A protein surface made largely of β-strands poses a mixed chemical problem. Its backbone offers hydrogen bonds that depend on precise alignment, its hydrocarbon side chains favor burial, and its polar side chains need partners if they are to give up water. The site considered here, on the Fe-S cluster assembly protein HesB from Intrasporangium sp., combined such strands with loops bearing acidic residues. The binder was a nanobody. Every structure and outcome that follows was computed, and none was measured in an experiment.

The target sequence was: MLTLTEKAQAAVQGLTKDVEQPSAGLRIASEQDQLAVSVVTQPQPSDVVVDAGDARVYIAQDTAAVLDDQILDAAQTPEGVGFTLRTTV

The starting nanobody was: QVQLVESGGGLVQPGGSLRLSCAASGFDDIIVSMAWFRQAPGKEREGVSWLNPLLGKTTYVDSVKDRFTISRHNANNTVYLQMNMLKPEDTAIYYCAAKTPLYPGPRGPNFLYWGQGTQVTVSS

Modelled complex:
């Protein structure tokens, strides 16, 4: 479904490692109708769950319907850890 | 090399319409959030409209709701701002902006890529 690069897996793990709740993960959703990522303590009831190694990603149901062939990547930037979504082709 | 190029600005009378275009290139296969901002003389740059690149959902600052419409043409990576019922207070330089990468956190979106702007003047 959604694929995580090794950099994205490491980034998600790094962002969630200090969160007390074991269900913590990175959530991809629309927030105020804008595409956003966030660290959450648990998924929403209808979220699609993507596990890649120890990385846990939650995708809002409406967003997951359009992410079947996408790649989540990550990099360190001067502003912090940043995530990109890319097409597979 | 990433590039955003705005066009479609000009002089228009109150109540008139303009359509701005933003041609985006150099983003390859990255899915990018696009937005329009404006800066009036003597004021800070303000957000005007935002487009969710995955769902097509749109957001507007209250002062332009029901008058402005953001849209995208998938085939040529172009984002538009249709501006109707224009008012003198809409006079500004309008900028296209692109957000990538996405950052987790409480701060709002970081727009790192900007066009040079196109002037819109609403005047009798």
């Amino acid at each position: 479904m959604l694929t995580l690069t090794e950099k994205a897996q490491a980034a998600v793990q790094g962002l969630t490692k200090d969160v007390e709740q074991p269900s913590a993960g990175l959530r991809i959703a629309s927030e105020q109708d804008q595409l956003a990522v966030s660290v959450v303590t648990q998924p929403q009831p209808s979220d699609v769950v993507v596990d890649a190694g120890d990385a846990r990603v939650y995708i809002a149901q409406d967003t997951a319907a359009v992410l079947d062939d996408q790649i989540l990547d990550a990099a360190q930037t001067p502003e912090g850890v940043g995530f990109t979504l890319r097409t597979t082709v | 090399q990433v590039q955003l190029v705005e066009s479609g600005g000009g002089l228009v009378q109150p109540g008139g319409s303009l359509r701005l275009s933003c041609a985006a290139s150099g983003f390859d296969d990255i899915i990018v959030s696009m937005a329009w901002f404006r800066q009036a003389p003597g004021k800070e740059r303000e957000g005007v409209s935002w487009l969710n690149p995955l769902l097509g959902k749109t957001t507007y600052v209250d002062s332009v709701k029901d008058r402005f419409t953001i849209s995208r043409h998938n085939a040529n990576n172009t984002v538009y701002l249709q501006m109707n019922m224009l008012k003198p207070e809409d006079t500004a330089i309008y900028y296209c902006a692109a957000k990538t990468p996405l950052y987790p956190g409480p701060r709002g979106p970081n727009f790192l890529y900007w066009g040079q702007g196109t002037q819109v003047t609403v005047s009798s």

Numbering runs sequentially along each chain and follows no antibody convention. Each mutant was compared with the parent, meaning the best design up to that point, and only an improvement was carried forward.

At the start, the binder's CDR1 lay against target residues L85 to T87. CDR2 met the target around S30, D33 and Q34, while CDR3 reached V37 and the stretch from T77 to F83.

The I31Y mutation in CDR1 was predicted to leave the nanobody less able to bind. The isoleucine had rested against target Q70 and L85, with a backbone hydrogen bond to L85. The tyrosine instead met target T77 and P78 in a shifted pose, and binder I30 lost touch with target R86. The larger ring probably could not be accommodated in the original arrangement.

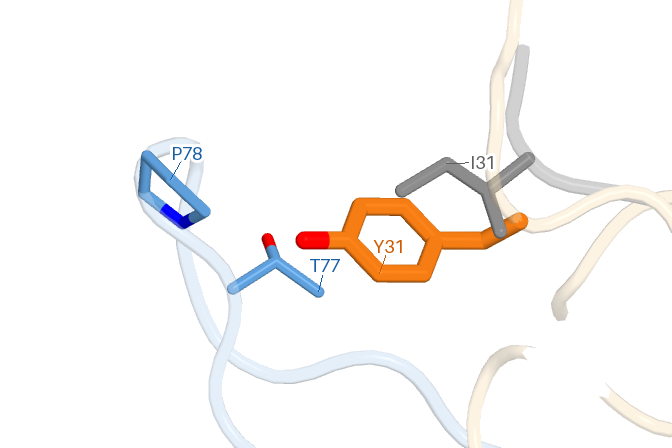
I31Y is shown with target T77 and P78, the old binder laid onto the new pose; in all close-ups the old side chain is gray, the new one orange and target residues blue. In every panel, a dashed line is a polar contact in that particular model; the text follows the consensus of the predictions, so the two can differ.

With Y103L in CDR3, predicted binding fell far below the parent's. The tyrosine had hydrogen-bonded to target T77 and lain along target E79 through G82. With leucine, no reliable pose emerged. Leucine is hydrophobic but has neither a flat ring nor a hydroxyl, and either loss could have mattered.

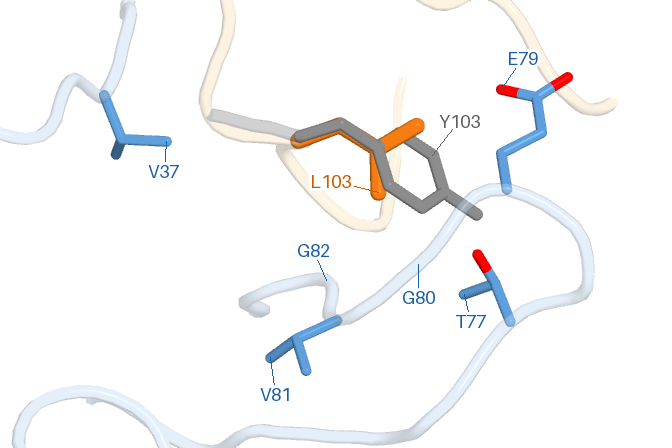
Y103L is shown with target V37, T77 and E79 through G82.

The computed effect of N52S in CDR2 was an improvement, and this mutant became the parent. The asparagine's hydrogen bond to target S30 gave way to a contact between serine and target Q34, while binder L55 gained contacts with target S30, Q34 and L35. The shorter side chain may have let the loop settle closer. CDR1 also sat differently in this new parent, with I30 instead of I31 making the backbone bond to target L85.

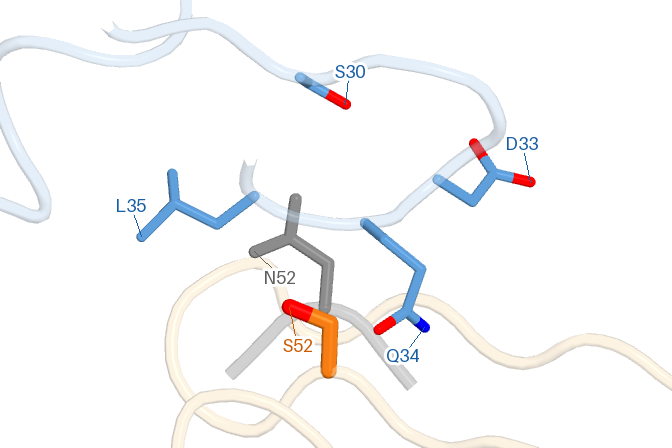
N52S is shown with target S30, D33, Q34 and L35.

The D29N mutant was expected to bind much more weakly than the parent. This CDR1 aspartate had lain against target T84, whereas the asparagine made a backbone hydrogen bond to target T87. The bond to target L85 passed from binder I30 back to I31, and I30 lost target R86. Since the two side chains are similar in size, the negative charge may have helped position the loop near that arginine.

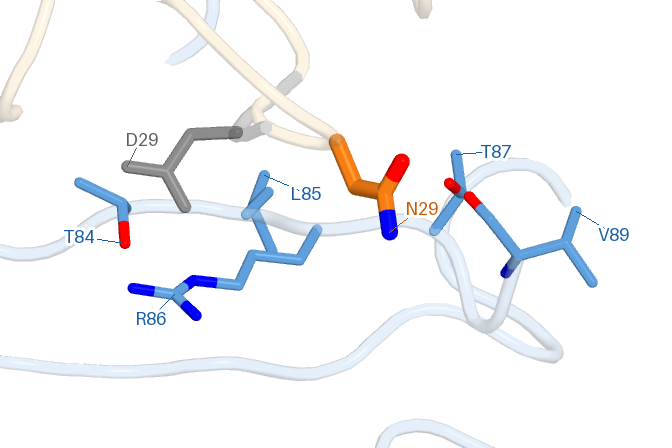
D29N is shown with target T84 through T87 and V89.

K57H in CDR2 was predicted to make the nanobody a much poorer binder. Histidine kept the lysine's contact with target D33 and even added a hydrogen bond to it, but CDR1 slipped again, with I31 replacing I30 at target L85. A flexible, positive lysine plausibly suited the aspartate better than a mostly neutral ring did, although the contacts did not explain the distant shift.

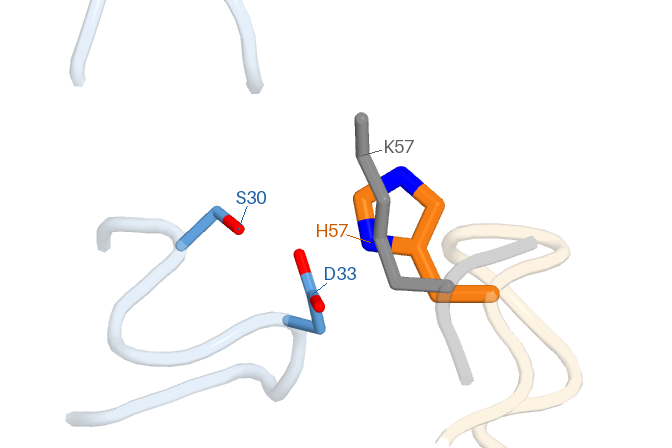
K57H is shown with target S30 and D33.

For T59Q, also in CDR2, modelled binding was comparable to the parent's, so the parent was retained. The threonine had only grazed target Q32 and D33. The longer glutamine reached the backbone of Q32 with a hydrogen bond and leaned against D33. Such a bond at the rim of an interface may do little more than replace one to water.

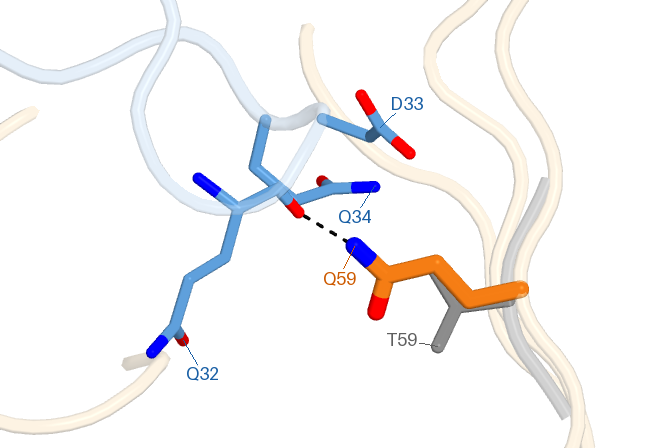
T59Q is shown with target Q32, D33 and Q34.

The computed effect of L102Y in CDR3 was a large reduction in binding. Like the leucine, the tyrosine touched target L35 and V37 and made a backbone hydrogen bond to target F83. However, CDR1 again traded I30 for I31 at target L85, and binder D29 moved from target T84 to R86. The bulkier, more polar ring may have fitted this hydrophobic patch only at a cost elsewhere.

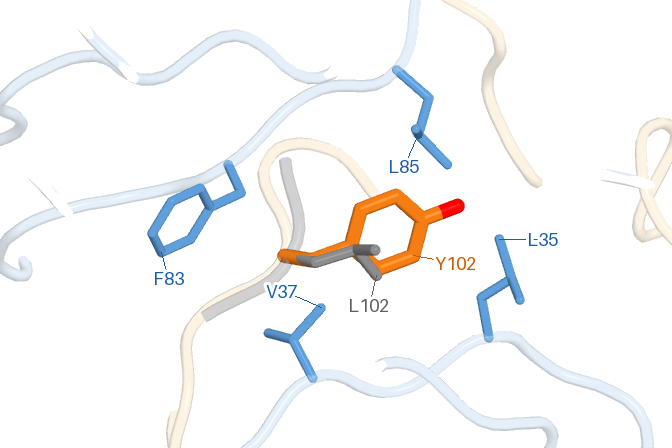
L102Y is shown with target L35, V37, F83 and L85.

The S52G mutant was predicted to bind far less strongly than the parent. Serine had been in contact with target Q34, and with glycine the complex could not be modelled convincingly. The earlier gain was therefore unlikely to reflect smallness alone. Glycine removes the side chain altogether and may also have loosened CDR2.

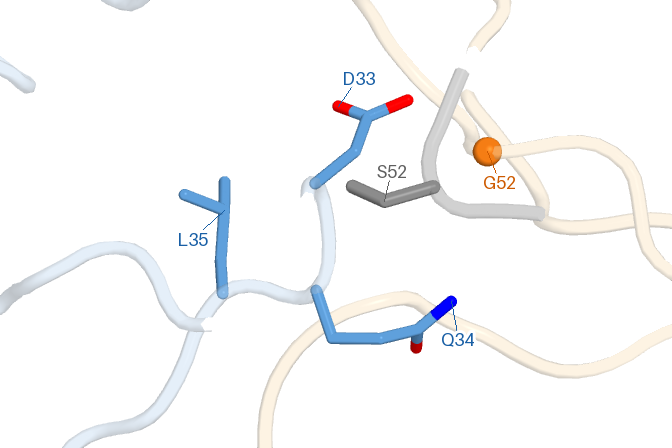
S52G is shown with target D33, Q34 and L35.

S52D was expected to leave the nanobody less able to bind. Aspartate preserved the contact with target Q34 and added a hydrogen bond to the backbone of target L35, yet the CDR1 bond to target L85 reverted to I31. Aspartate restores roughly the bulk of asparagine and brings a negative charge near target D33, either of which could have outweighed the new bond.

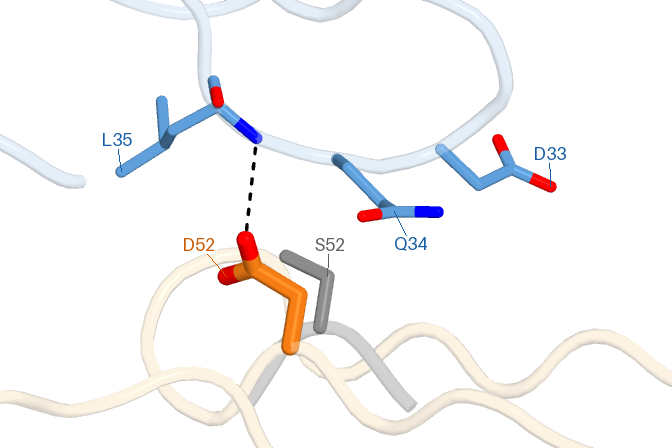
S52D is shown with target D33, Q34 and L35.

With T58I in CDR2, predicted binding stayed about level, and the mutation was not kept. Threonine and isoleucine both merely brushed target D33. Exchanging a hydroxyl for more hydrocarbon presumably mattered little because this side chain had almost no target surface to engage.

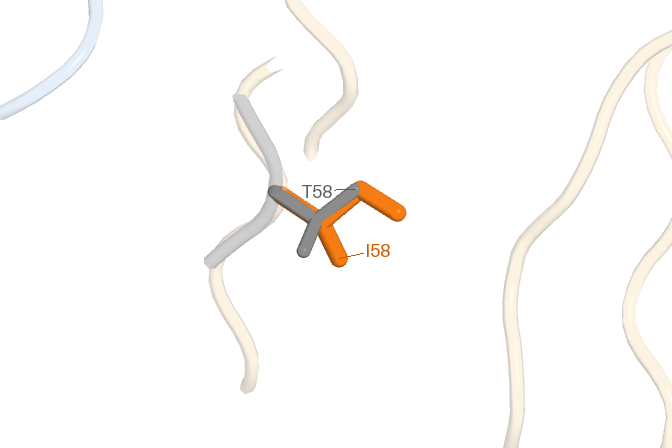
T58I is shown alone, with no target residue close enough to be drawn.

The modelled effect of Y103N was a steep loss of binding. The tyrosine had hydrogen-bonded to target T77 and covered T77, E79, V81 and G82, whereas asparagine yielded no dependable pose. Neither a hydrophobic leucine nor a polar amide had substituted for it. This suggested a need for the ring's reach and flat face, which suit a surface left open by glycine, perhaps together with the hydroxyl.

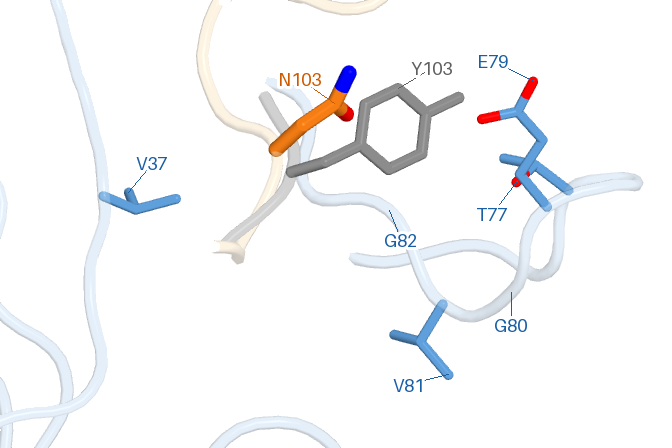
Y103N is shown with target V37, T77 and E79 through G82.

The T59A mutant was predicted to bind about as strongly as the parent, which stayed in place. Alanine gave up the threonine's faint contact with target Q32 and D33 and made no consistent contact of its own. With both a longer and a shorter side chain tolerated, this position seemed to contribute little.

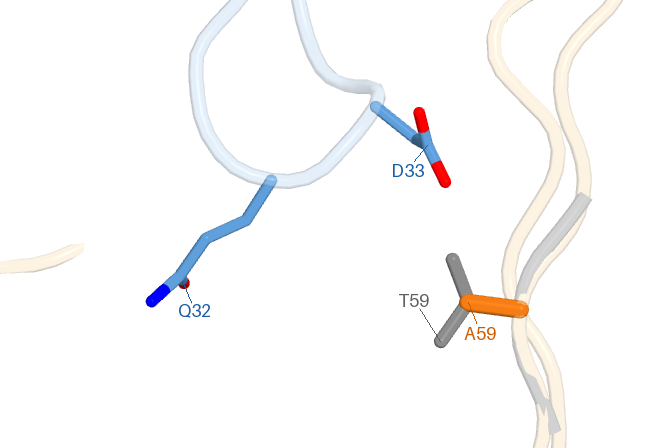
T59A is shown with target Q32 and D33.

I30V in CDR1 was predicted to leave the nanobody better able to bind, and it joined N52S in the parent. Valine kept the isoleucine's backbone hydrogen bond to target L85 and its contacts with L85 and R86, so the contacts did not explain the gain. Both residues are β-branched and favor an extended backbone; being one carbon smaller may simply have eased the fit against the target strand.

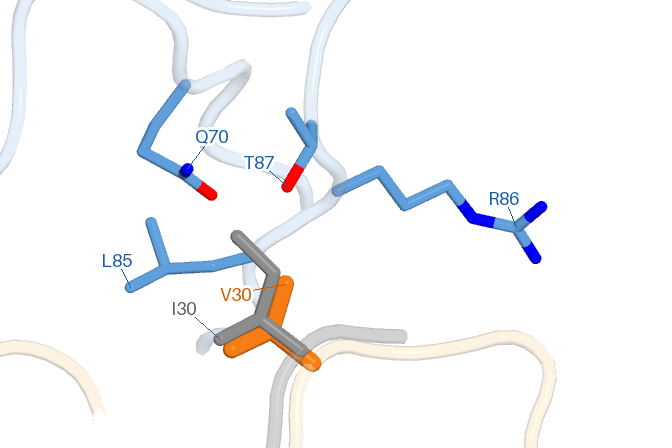
I30V is shown with target Q70, L85, R86 and T87.

For V32T in CDR1, computed binding was essentially unchanged, and valine was retained. Both side chains made only glancing contact with target Q34 and L85. Threonine has nearly the shape of valine, and its hydroxyl apparently brought neither benefit nor penalty here.

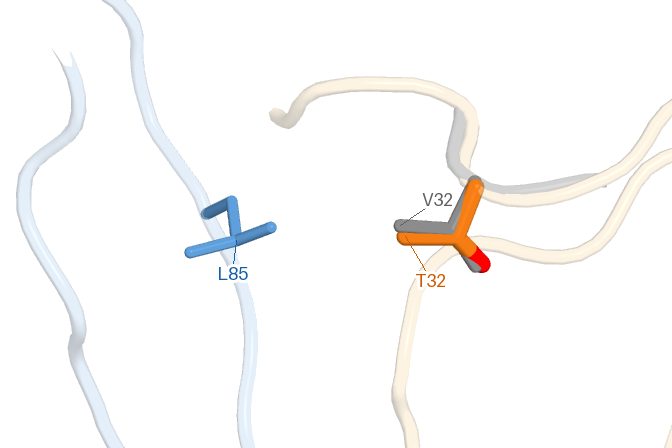
V32T is shown with target L85.

The predicted effect of S33T in CDR1 was a large drop in binding. The serine had hydrogen-bonded to target Q34, but threonine held no lasting contact with the target, although binder L54 gained one with target L35. Threonine still carries a hydroxyl, so its extra methyl group probably obstructed the geometry that the bond required.

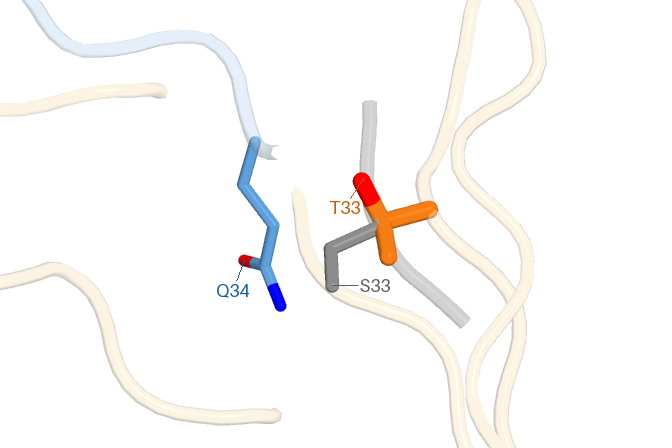
S33T is shown with target Q34.

The D28T mutant was expected to bind about as well as the parent and was not carried forward. Aspartate and threonine alike only skimmed target R86 from the edge of CDR1. Removing this negative charge seemed harmless, in contrast to the result at binder position 29, so being near an arginine did not by itself make an aspartate important.

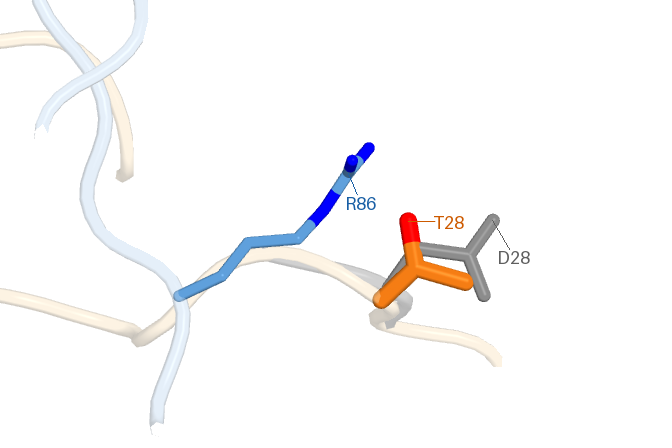
D28T is shown with target R86.

K57P was predicted to leave the nanobody far less able to bind. The lysine had rested against target D33, and the proline mutant gave no trustworthy pose. Proline removes the positive charge, as histidine largely did, but it also restricts the backbone and lacks an amide hydrogen, so it may have distorted CDR2 as well.

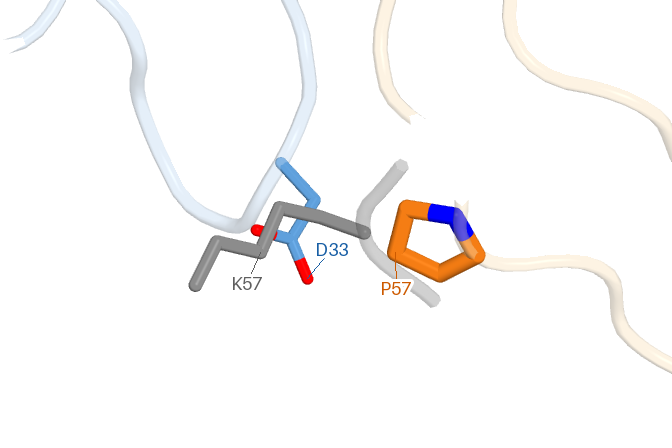
K57P is shown with target D33.

With S33Y, modelled binding was far below that of the parent. In place of the serine's hydrogen bond to target Q34, there was no credible pose to inspect. Threonine and tyrosine both retain a hydroxyl and both add bulk, which suggested that the position had room only for a very small side chain.

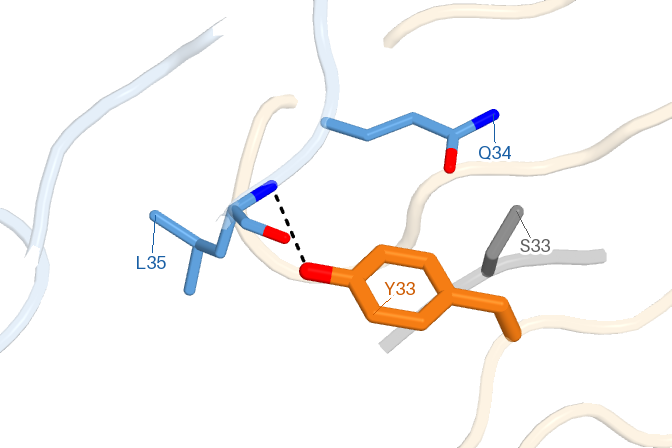
S33Y is shown with target Q34 and L35.

The best design overall carried N52S and I30V. It was predicted to bind far better than the starting nanobody, and its interface was modelled with confidence.

Its sequence was: QVQLVESGGGLVQPGGSLRLSCAASGFDDVIVSMAWFRQAPGKEREGVSWLSPLLGKTTYVDSVKDRFTISRHNANNTVYLQMNMLKPEDTAIYYCAAKTPLYPGPRGPNFLYWGQGTQVTVSS

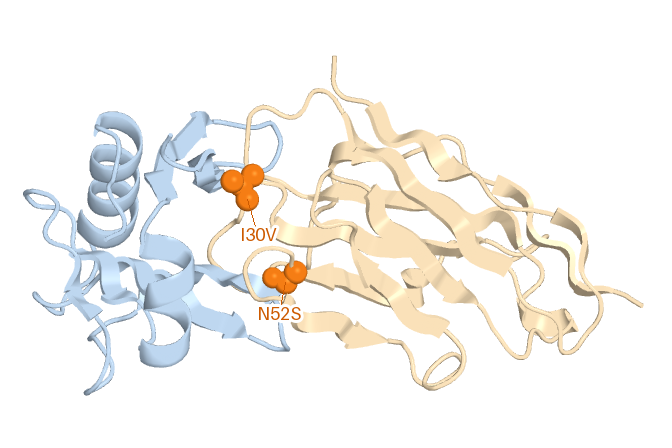
The whole final complex is shown with the target in pale blue, the binder in pale orange and the side chains that differ from the start as orange spheres.

For this target, the predictions favored a compact, β-branched valine at binder position 30, with its backbone bonded to target L85. Beside it they favored aspartate at 29, which in the final model formed a salt bridge with target R86. Around target Q34 they favored small serines at binder positions 33 and 52, with binder L55 close by, and opposite target D33 they favored lysine at 57.

In CDR3, the preferred residues were leucine at 102, against target L35 and V37, and tyrosine at 103, spanning target T77 to G82. Binder P104 met target L15, V37 and F83, and binder R107 hydrogen-bonded to the backbone of target E79, though neither was varied. Binder positions 28, 32, 58 and 59 tolerated the mutations tried.

The predictions argued against added bulk at binder positions 31, 33 and 102, glycine or aspartate at 52, and the loss of D29, K57 or Y103. They also gave little reason to pursue an extra hydrogen bond for its own sake, especially when it came with CDR1 slipping along the target strand.